# An antibody Fv against a CENP-V/GFA domain

The surface covered by this antibody consisted mostly of strands, together with a short helix and nearby loops. It belonged to a CENP-V/GFA domain-containing protein from Hyphomicrobiales.

Target sequence: MRIRTGSCLCGAVGYRVEGEPLRVGLCHCADCRKSSGSAFVFFAVWPRRAFSHSGEIATFAGRSFCPACGSRLFCLREDAAEIRLGSLDSPPTDLAGS

Starting design: VH: EVQLVESGGGLVQPGGSLRLSCAASGFTGGFTAAHWVRQAPGKGLEWVAYISYNVKDKYYADSVKGRFTISADTSKNTAYLQMNSLRAEDTAVYYCARWYDSGYITLFVLAYWGQGTLVTVSS VL: DIQMTQSPSSLSASVGDRVTITCRASQSINSFLAWYQQKPGKAPKLLIYSASRLQSGVPSRFSGSRSGTDFTLTISSLQPEDFATYYCQQYIDYPYTFGQGTKVEIK

Predicted starting complex, target first:
């Protein structure tokens, strides 16, 4: 799949990523648990140039979310975009099986 | 500033071939992704093809798939469209277009356009 | 493929008029919607991206809005240089697709 799209719960923020991720992972660290409200974060990383978003976001400590509905979406770094895979529009079953 | 210059258009018979070029200048950070968009006389815009900045991903509109090939010479910051088995319905002005791409941020919108080059496919 | 349905296909207006052009996507495209202006014999020029963000150098009389899959380009006070053809375009997925265009003519 060459394009994957994601969005917040209310639809005000969307994003797209192009190509396959550089890596896929799970994180159980305290920051990820507290920022997600889950026991872990299922994420994948794309090059920053393969990512763009639309709509207004808010950011705390590099973690971007929709200020209207609170959905946690991605973390942006200088050369990478880390996507919270639960925010994908299609279930990330092909990434979970890898 | 950013400039895109297409070349290679002309008159060709059905079944013939042409190669279009799009030379870019004013971008920083090397080759950026390239798009081709065409417009038949008196008609609207039709997206044709895309090649990614690392030249690994290529996509084509169904109307040209199997007949057109997009490629790039990254050292010259130049994209190409090889058009084979040309048909009358391929007659159009062909534009190259590029995303905004700062090396860090890509918007995926076609922010930069060349002047276009006319391809006429006629007996 | 995502179809973009643009209306009207043409309109006549006078300098100073408020002009509204609409575009509907056949499925959700979030706000990955652009508006272009094209004058005869020229390449398209980007006006609006992300549905409502004004491209650098574009006059503030141009604005864009989104309601679900319906998108609107508004020119608040039409100027002589605004007589042109306008296209919407989705860029959420390939193939990129355009509306059929709206020609804005002098009344």
């Amino acid at each position: 799949m060459r394009i994957r799209t994601g969005s917040c719960l209310c639809g005000a923020v969307g994003y797209r990523v192009e190509g396959e991720p550089l890596r896929v992972g799970l994180c159980h660290c305290a920051d990820c648990r507290k920022s997600s409200g889950s026991a872990f974060v299922f994420f994948a990383v794309w090059p920053r140039r393969a990512f763009s978003h639309s709509g207004e976001i808010a950011t705390f400590a590099g973690r971007s979310f929709c200020p209207a509905c609170g959905s946690r979406l991605f973390c942006l770094r200088e050369d990478a975009a880390e996507i919270r895979l639960g925010s994908l529009d299609s279930p990330p079953t092909d990434l979970a099986g890898s | 500033e950013v400039q895109l210059v297409e070349s290679g258009g002309g008159l060709v018979q059905p079944g013939g071939s042409l190669r279009l070029s799009c030379a870019a200048s004013g971008f920083t950070g090397g080759f950026t992704a390239a798009h081709w968009v065409r417009q038949a006389p008196g008609k609207g815009l039709e997206w044709v093809a895309y090649i990614s900045y690392n030249v690994k991903d290529k996509y084509y509109a169904d109307s040209v798939k199997g007949r057109f090939t997009i490629s790039a010479d990254t050292s010259k910051n130049t994209a190409y469209l090889q058009m084979n088995s040309l048909r009358a319905e391929d007659t159009a002005v062909y534009y190259c277009a590029r995303w905004y791409d700062s090396g860090y941020i890509t918007l995926f919108v076609l922010a930069y356009w060349g002047q276009g080059t006319l391809v006429t496919v006629s007996s | 493929d995502i179809q973009m349905t643009q209306s009207p296909s043409s309109l006549s207006a006078s300098v100073g008029d408020r002009v509204t052009i609409t575009c509907r996507a056949s499925q959700s495209i979030n706000s990955f919607l652009a508006w272009y202006q094209q004058k005869p014999g020229k390449a398209p020029k980007l006006l609006i991206y992300s549905a409502s963000r004004l491209q650098s150098g574009v006059p503030s009389r141009f604005s864009g809005s989104r309601s679900g899959t319906d998108f609107t380009l508004t020119i608040s006070s039409l100027q002589p240089e605004d007589f042109a053809t306008y296209y919407c375009q989705q860029y959420i997925d390939y193939p990129y697709t355009f509306g059929q265009g709206t020609k804005v003519e002098i009344k």

Binder residues are labelled HC (heavy chain) or LC (light chain) and numbered sequentially along each chain; unlabelled residues belong to the target. Each round tested one or more swaps on the best design so far, the incumbent. Nothing here was measured: every structure and outcome was computed.

## Round 1: tryptophan in place of HC Ile105

Once tryptophan replaced HC Ile105, the predicted interaction weakened. The isoleucine, in CDR-H3, had only grazed Arg48 on the target's helix. The bulkier variant could not be placed reliably, so contacts offered no explanation. The starting design remained the incumbent.

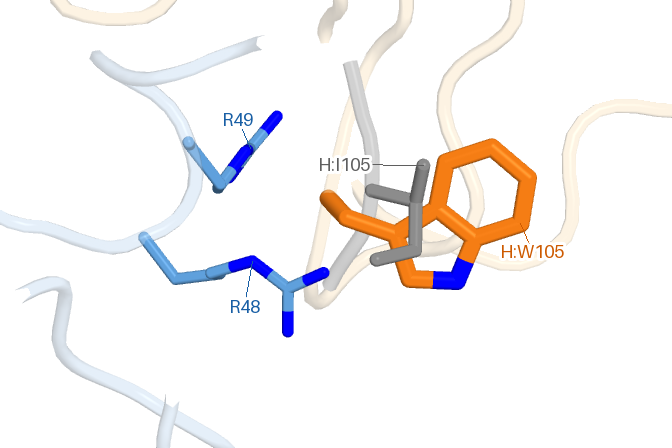
Tryptophan (orange) in place of HC Ile105 (gray), with target residues Arg48 and Arg49 in blue. These views use one predicted model apiece and draw its polar contacts as dashes; the discussion ignores those that don't recur across predictions.

## Round 2: arginine in place of LC Ile92

Swapped into the incumbent, arginine in place of LC Ile92 impaired predicted binding and was dropped. The isoleucine, in CDR-L3, had rested against Thr5 on a strand, whereas the arginine's position was uncertain. A long, charged side chain may have suited this spot less than a compact, nonpolar one.

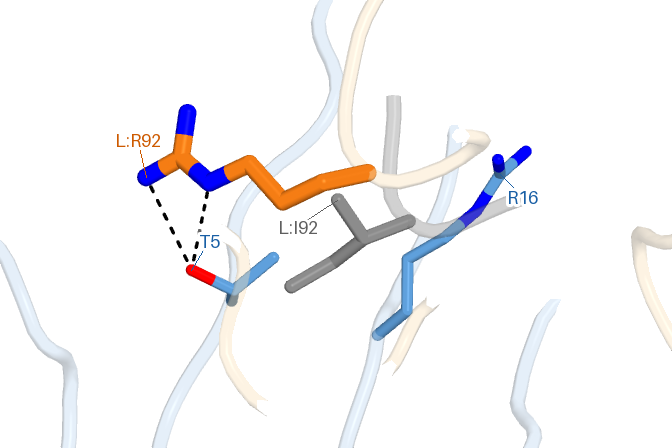
Arginine in place of LC Ile92, with target Thr5 and Arg16.

## Round 3: valine in place of LC Asp93

The variant with valine in place of LC Asp93 roughly kept the incumbent's predicted strength and was not adopted. The CDR-L3 aspartate had brushed Ile3 and Arg16; valine brushed these and Thr5. Elsewhere, the backbone of HC Thr106 lost its hydrogen bond to Ser52. The negative charge apparently contributed little.

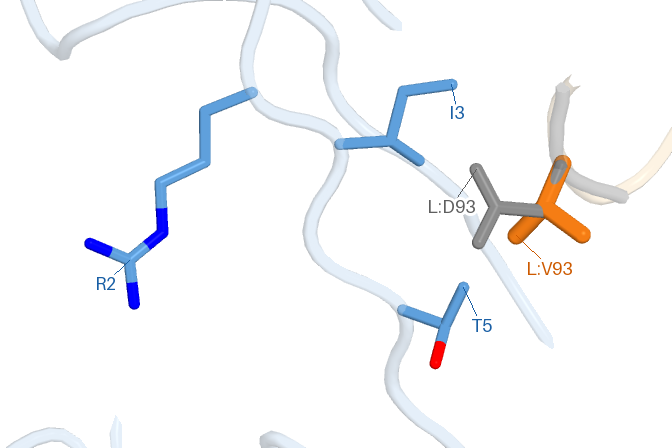
Valine in place of LC Asp93, with target Arg2, Ile3 and Thr5.

## Round 4: asparagine in place of LC Ser50

With asparagine in place of LC Ser50, the binder was predicted to hold the target more firmly. The CDR-L2 serine had scarcely reached Ser54. Asparagine lay against it and hydrogen-bonded to the backbone of His53, while HC Trp99 settled against Glu18. The longer amide side chain probably bridged a gap to this strand. This design became the incumbent.

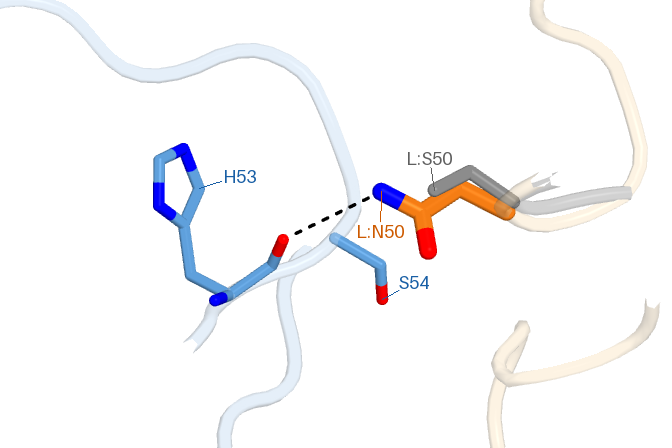
Asparagine in place of LC Ser50, with target His53 and Ser54.

## Round 5: threonine in place of LC Ser31

Once threonine replaced LC Ser31 in CDR-L1, the modelled interaction weakened. Threonine hydrogen-bonded to Ser54, which serine had only skimmed, but LC Asn30 lost its own bond to that residue. Packing also disappeared between LC Phe32 and His53, and between HC Tyr59 and Met1. The new bond seemingly cost more than it returned, and serine stayed.

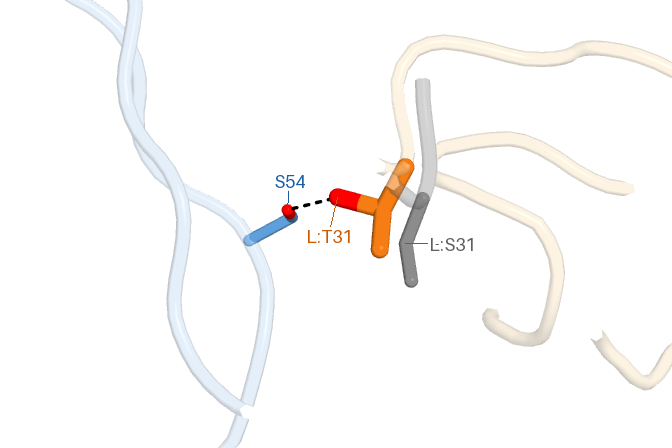
Threonine in place of LC Ser31, with target Ser54.

## Round 6: tryptophan in place of LC Tyr94, arginine in place of LC Tyr96

Swapped in together, tryptophan in place of LC Tyr94 and arginine in place of LC Tyr96 greatly impaired predicted binding. In CDR-L3, LC Tyr94 had lain against Met1, Ile3 and Glu18 and hydrogen-bonded to Glu18, while LC Tyr96 had lightly touched Arg16. The variant had no dependable placement. Losing a hydroxyl near Glu18 or adding positive charge near Arg16 could each have hurt, but their effects could not be separated. Both tyrosines stayed.

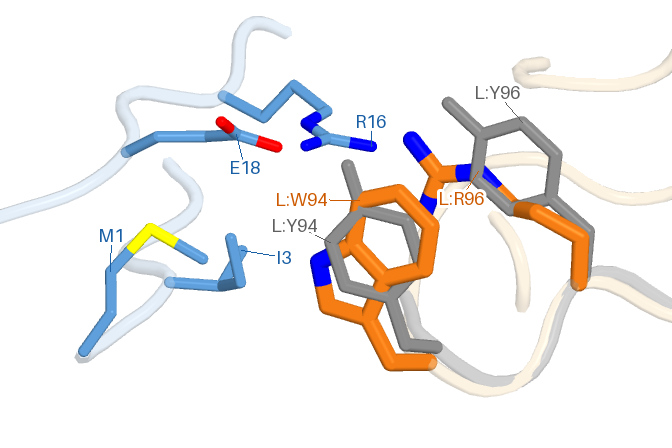
Tryptophan and arginine in place of LC Tyr94 and LC Tyr96, overlaid on the earlier design's pose, with target Met1, Ile3, Arg16 and Glu18.

## Round 7: histidine in place of LC Asn30

The interaction made with histidine in place of LC Asn30 gained predicted strength over the incumbent. The CDR-L1 asparagine had hydrogen-bonded to Ser54. Histidine instead bonded to Asp89 and the Gly6 backbone and rested on Gly14. LC Phe32 gained contact with Ser52, although HC Trp99 and LC Tyr94 no longer packed against Glu18.

Histidine's ring can both donate and accept hydrogen bonds, and its flat face plausibly suited the backbone left exposed by glycine. The swap was carried forward.

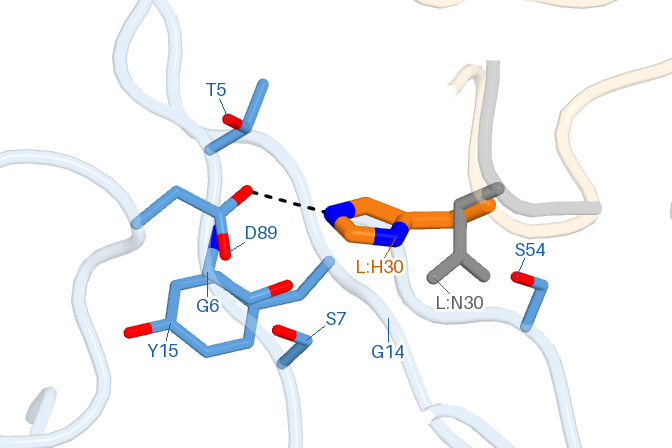
Histidine in place of LC Asn30, with target residues including Gly6, Gly14, Ser54 and Asp89.

## Round 8: tyrosine in place of HC Asp101, arginine in place of HC Tyr104

With tyrosine in place of HC Asp101 and arginine in place of HC Tyr104, the modelled binder held the target more firmly, and both CDR-H3 swaps were kept. The first traded a salt bridge with Arg49 for packing against it. The second gave up contact with Glu78 and put positive charge near Arg48, ordinarily a liability. Aromatic rings often sit well against arginine, but the contacts did not clearly explain the gain, and neither swap could be credited alone.

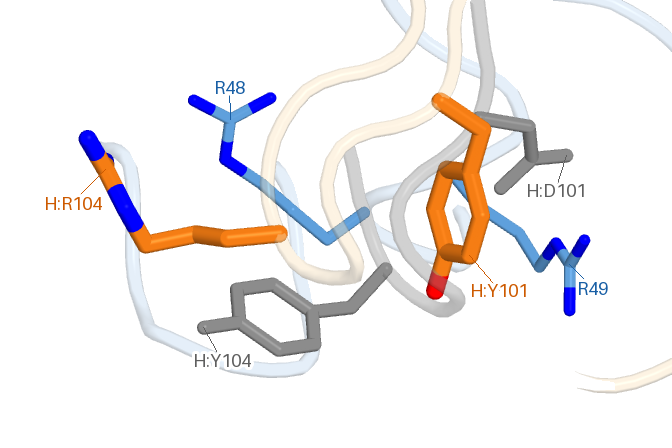
Tyrosine and arginine in place of HC Asp101 and HC Tyr104, the old binder overlaid on the new pose, with target Arg48 and Arg49.

## Round 9: tryptophan in place of HC Ile105

Once tryptophan replaced HC Ile105 in the altered CDR-H3, the predicted interaction weakened sharply. Both side chains only grazed Arg48, but HC Tyr101 lost its packing against Arg49, as did LC Asp93 against Ile3. The large ring probably disturbed the fit while adding nothing of its own. The incumbent stood.

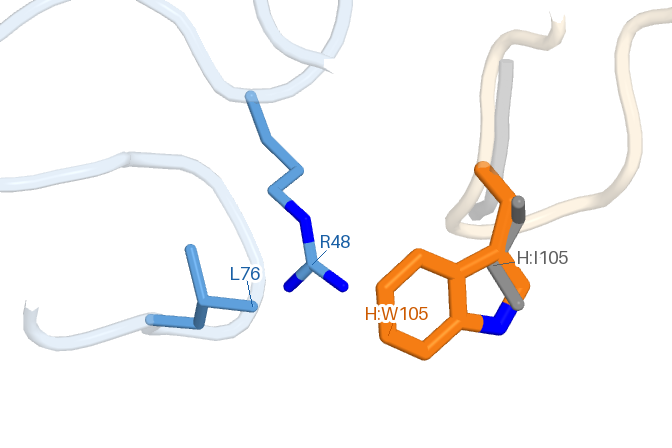
Tryptophan in place of HC Ile105, with target Arg48 and Leu76.

## Round 10: valine in place of LC Phe32

Swapped into the incumbent, valine in place of LC Phe32 severely impaired predicted binding and was rejected. The CDR-L1 phenylalanine had spanned two stretches of strand, Gly14 to Arg16 and Ser52 to Ser54. No trustworthy pose emerged for valine, which was presumably too small to cover that patch.

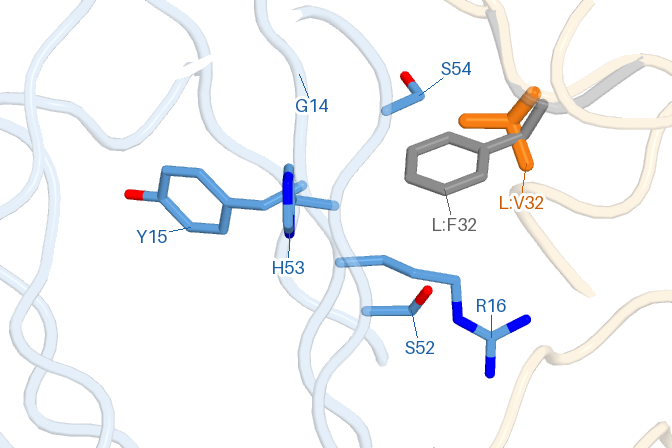
Valine in place of LC Phe32, overlaid on the earlier design's pose, with target Gly14 to Arg16 and Ser52 to Ser54.

## Round 11: leucines in place of HC Tyr53 and HC Ile105

The variant with leucines in place of HC Tyr53 and HC Ile105 lost predicted strength against the incumbent and was set aside. The CDR-H2 tyrosine had leaned on Arg49 and the isoleucine had brushed Arg48; neither leucine kept a consistent contact. HC Val55 gained packing against Glu18, but LC Tyr94 lost its hydrogen bond there. Removing the ring from Arg49 was a plausible cause, though not one this pair isolated.

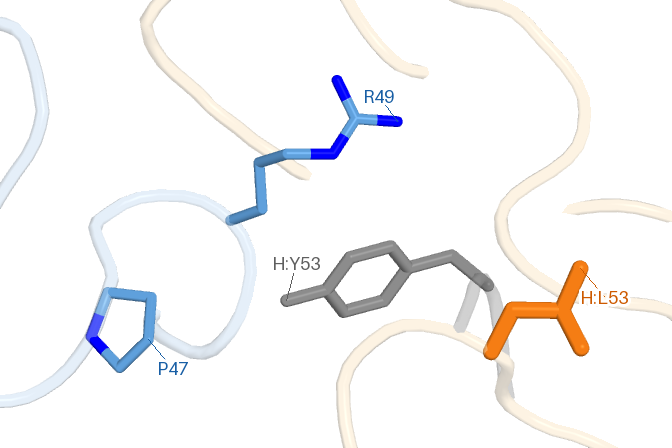
Leucine in place of HC Tyr53, with target Pro47 and Arg49.

## Round 12: valine in place of HC Ile105

With valine in place of HC Ile105, the binder was predicted to hold the target about as firmly, so isoleucine stayed. The faint contact with Arg48 vanished at no evident cost. This position appeared to tolerate trimming much better than added bulk.

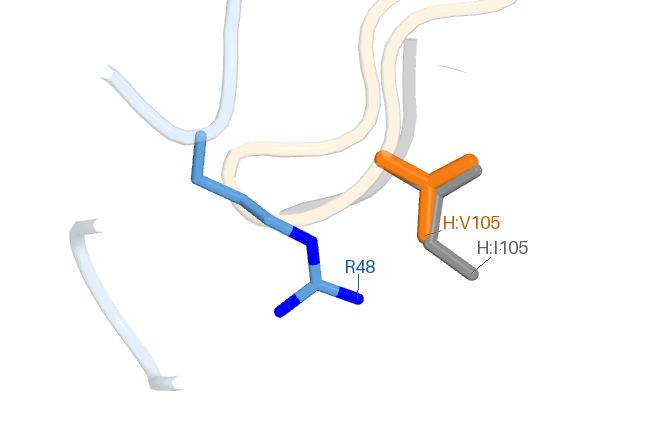
Valine in place of HC Ile105, with target Arg48.

## Round 13: glutamine in place of HC Tyr53

Once glutamine replaced HC Tyr53, the computed interaction weakened. Packing against Arg49 dwindled to a glancing contact, and LC Tyr96 lost its hydrogen bond to Arg16. A flexible amide probably could not supply the broad face that the ring had offered arginine. Tyrosine was retained.

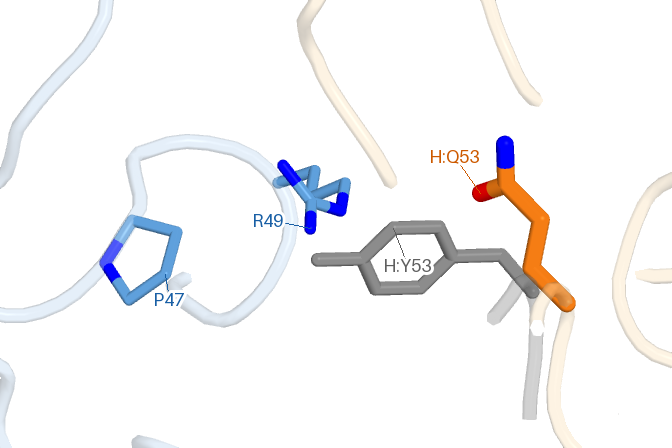
Glutamine in place of HC Tyr53, with target Pro47 and Arg49.

## Round 14: aspartate in place of HC Trp99

Swapped into the incumbent, aspartate in place of HC Trp99 boosted predicted binding and was kept. The CDR-H3 tryptophan had by now only skimmed Glu18, and aspartate made no lasting target contact. Elsewhere, HC Arg104 settled against Arg48 and LC Tyr94 hydrogen-bonded to Arg16, although HC Asp57 approached the similarly charged Glu18. The benefit seemed indirect, perhaps because removing bulk let neighbouring loops adjust.

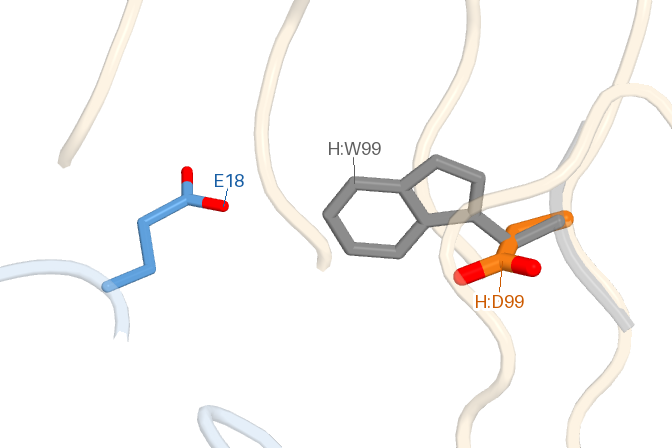
Aspartate in place of HC Trp99, with target Glu18.

## Round 15: aspartate in place of LC Ile92

The interaction made with aspartate in place of LC Ile92 lost predicted strength, leaving the incumbent unchanged. Isoleucine's packing against Thr5 gave way to faint contacts with Ile3 and Thr5. LC His30 gained packing against Thr5 but lost its bond to the Gly6 backbone. Both charges had now fared worse here, suggesting a preference for nonpolar contact.

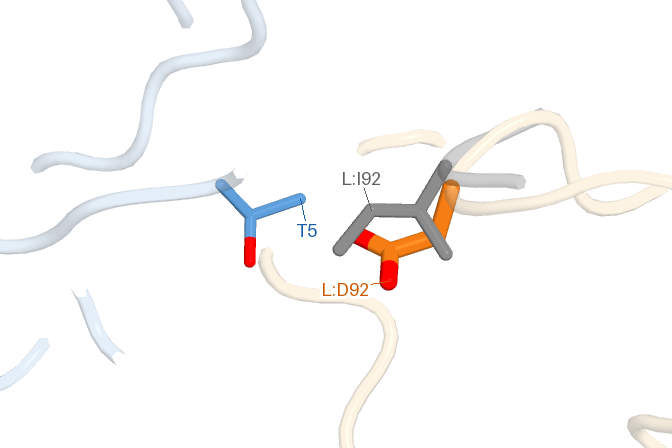
Aspartate in place of LC Ile92, with target Thr5.

## Round 16: valine in place of HC Thr106

With valine in place of HC Thr106, the modelled binder held the target about as firmly, and threonine stayed. Lacking a hydroxyl, valine lost the hydrogen bond to the Arg49 backbone. It preserved this CDR-H3 position's packing against Arg49 and its backbone bond to Ser52, while LC Tyr94 gained contact with Arg2. Shape may have mattered more than the hydroxyl.

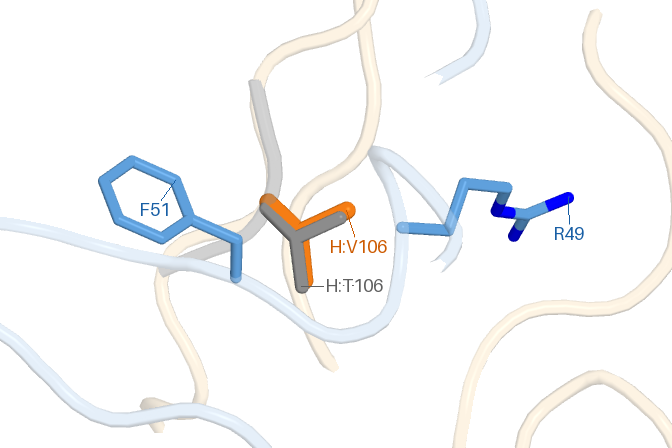
Valine in place of HC Thr106, with target Arg49 and Phe51.

## Round 17: serine in place of HC Phe108

Once serine replaced HC Phe108, the predicted interaction persisted at about the same strength. The CDR-H3 phenylalanine had covered Arg16, Ala50, Phe51 and Ser52. Serine still met Arg16 and hydrogen-bonded to Ser52, but HC Arg104 lost its packing against Arg48, and HC Thr106 its bond and packing with Arg49. The new bond may have compensated, though the contacts did not fully explain the tie. The incumbent stood.

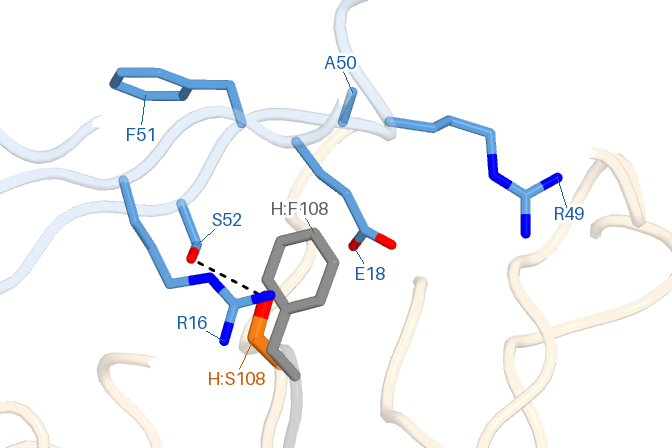
Serine in place of HC Phe108, with target Arg16, Glu18 and Arg49 to Ser52.

## Round 18: tryptophan in place of HC Tyr53

The variant with tryptophan in place of HC Tyr53 roughly kept the incumbent's predicted strength and was not adopted. Both rings rested against Arg49. Taken with the glutamine and leucine variants, this suggested that an aromatic face mattered more than which ring supplied it.

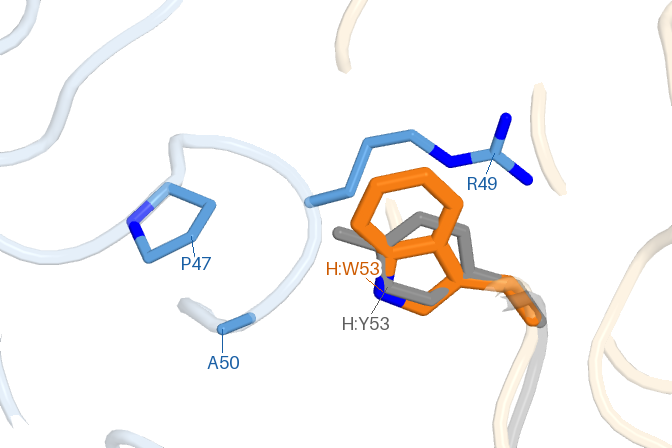
Tryptophan in place of HC Tyr53, with target Pro47, Arg49 and Ala50.

## The resulting design

The best design overall came from round 14, and its predicted binding far surpassed that of the start. It carried histidine in place of LC Asn30, asparagine in place of LC Ser50, aspartate in place of HC Trp99, tyrosine in place of HC Asp101 and arginine in place of HC Tyr104.

Final design: VH: EVQLVESGGGLVQPGGSLRLSCAASGFTGGFTAAHWVRQAPGKGLEWVAYISYNVKDKYYADSVKGRFTISADTSKNTAYLQMNSLRAEDTAVYYCARDYYSGRITLFVLAYWGQGTLVTVSS VL: DIQMTQSPSSLSASVGDRVTITCRASQSIHSFLAWYQQKPGKAPKLLIYNASRLQSGVPSRFSGSRSGTDFTLTISSLQPEDFATYYCQQYIDYPYTFGQGTKVEIK

Its interface was modelled with confidence. In that model, HC Arg104 formed salt bridges with Glu78 and Asp79, which may explain how it was accommodated beside Arg48. LC Asn50 still lay against Ser54, though without its earlier bond to His53.

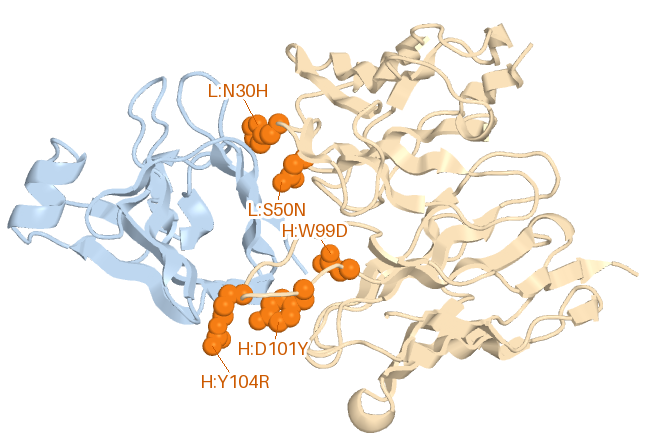
The whole final complex, with the target pale blue, the binder pale orange and side chains that differ from the start as orange spheres.

## What this target wants from a binder

On the strands, the predictions favored a broad aromatic ring at LC 32, a hydrogen-bonding histidine at LC 30, asparagine at LC 50 and a nonpolar side chain at LC 92. Tyrosines at HC 50, LC 94 and LC 96 supplied hydrogen bonds around Arg16 and Glu18. At the helix, they favored an aromatic face at HC 53 against Arg49, along with tyrosine at HC 101 and arginine at HC 104, tested only as a pair. Aspartate was preferred to tryptophan at HC 99, while HC 106 tolerated valine and HC 108 tolerated serine despite their close contacts.

The predictions argued against tryptophan at HC 105, either charge at LC 92, threonine at LC 31, the tryptophan and arginine pair at LC 94 and LC 96, and removing the ring at LC 32 or HC 53.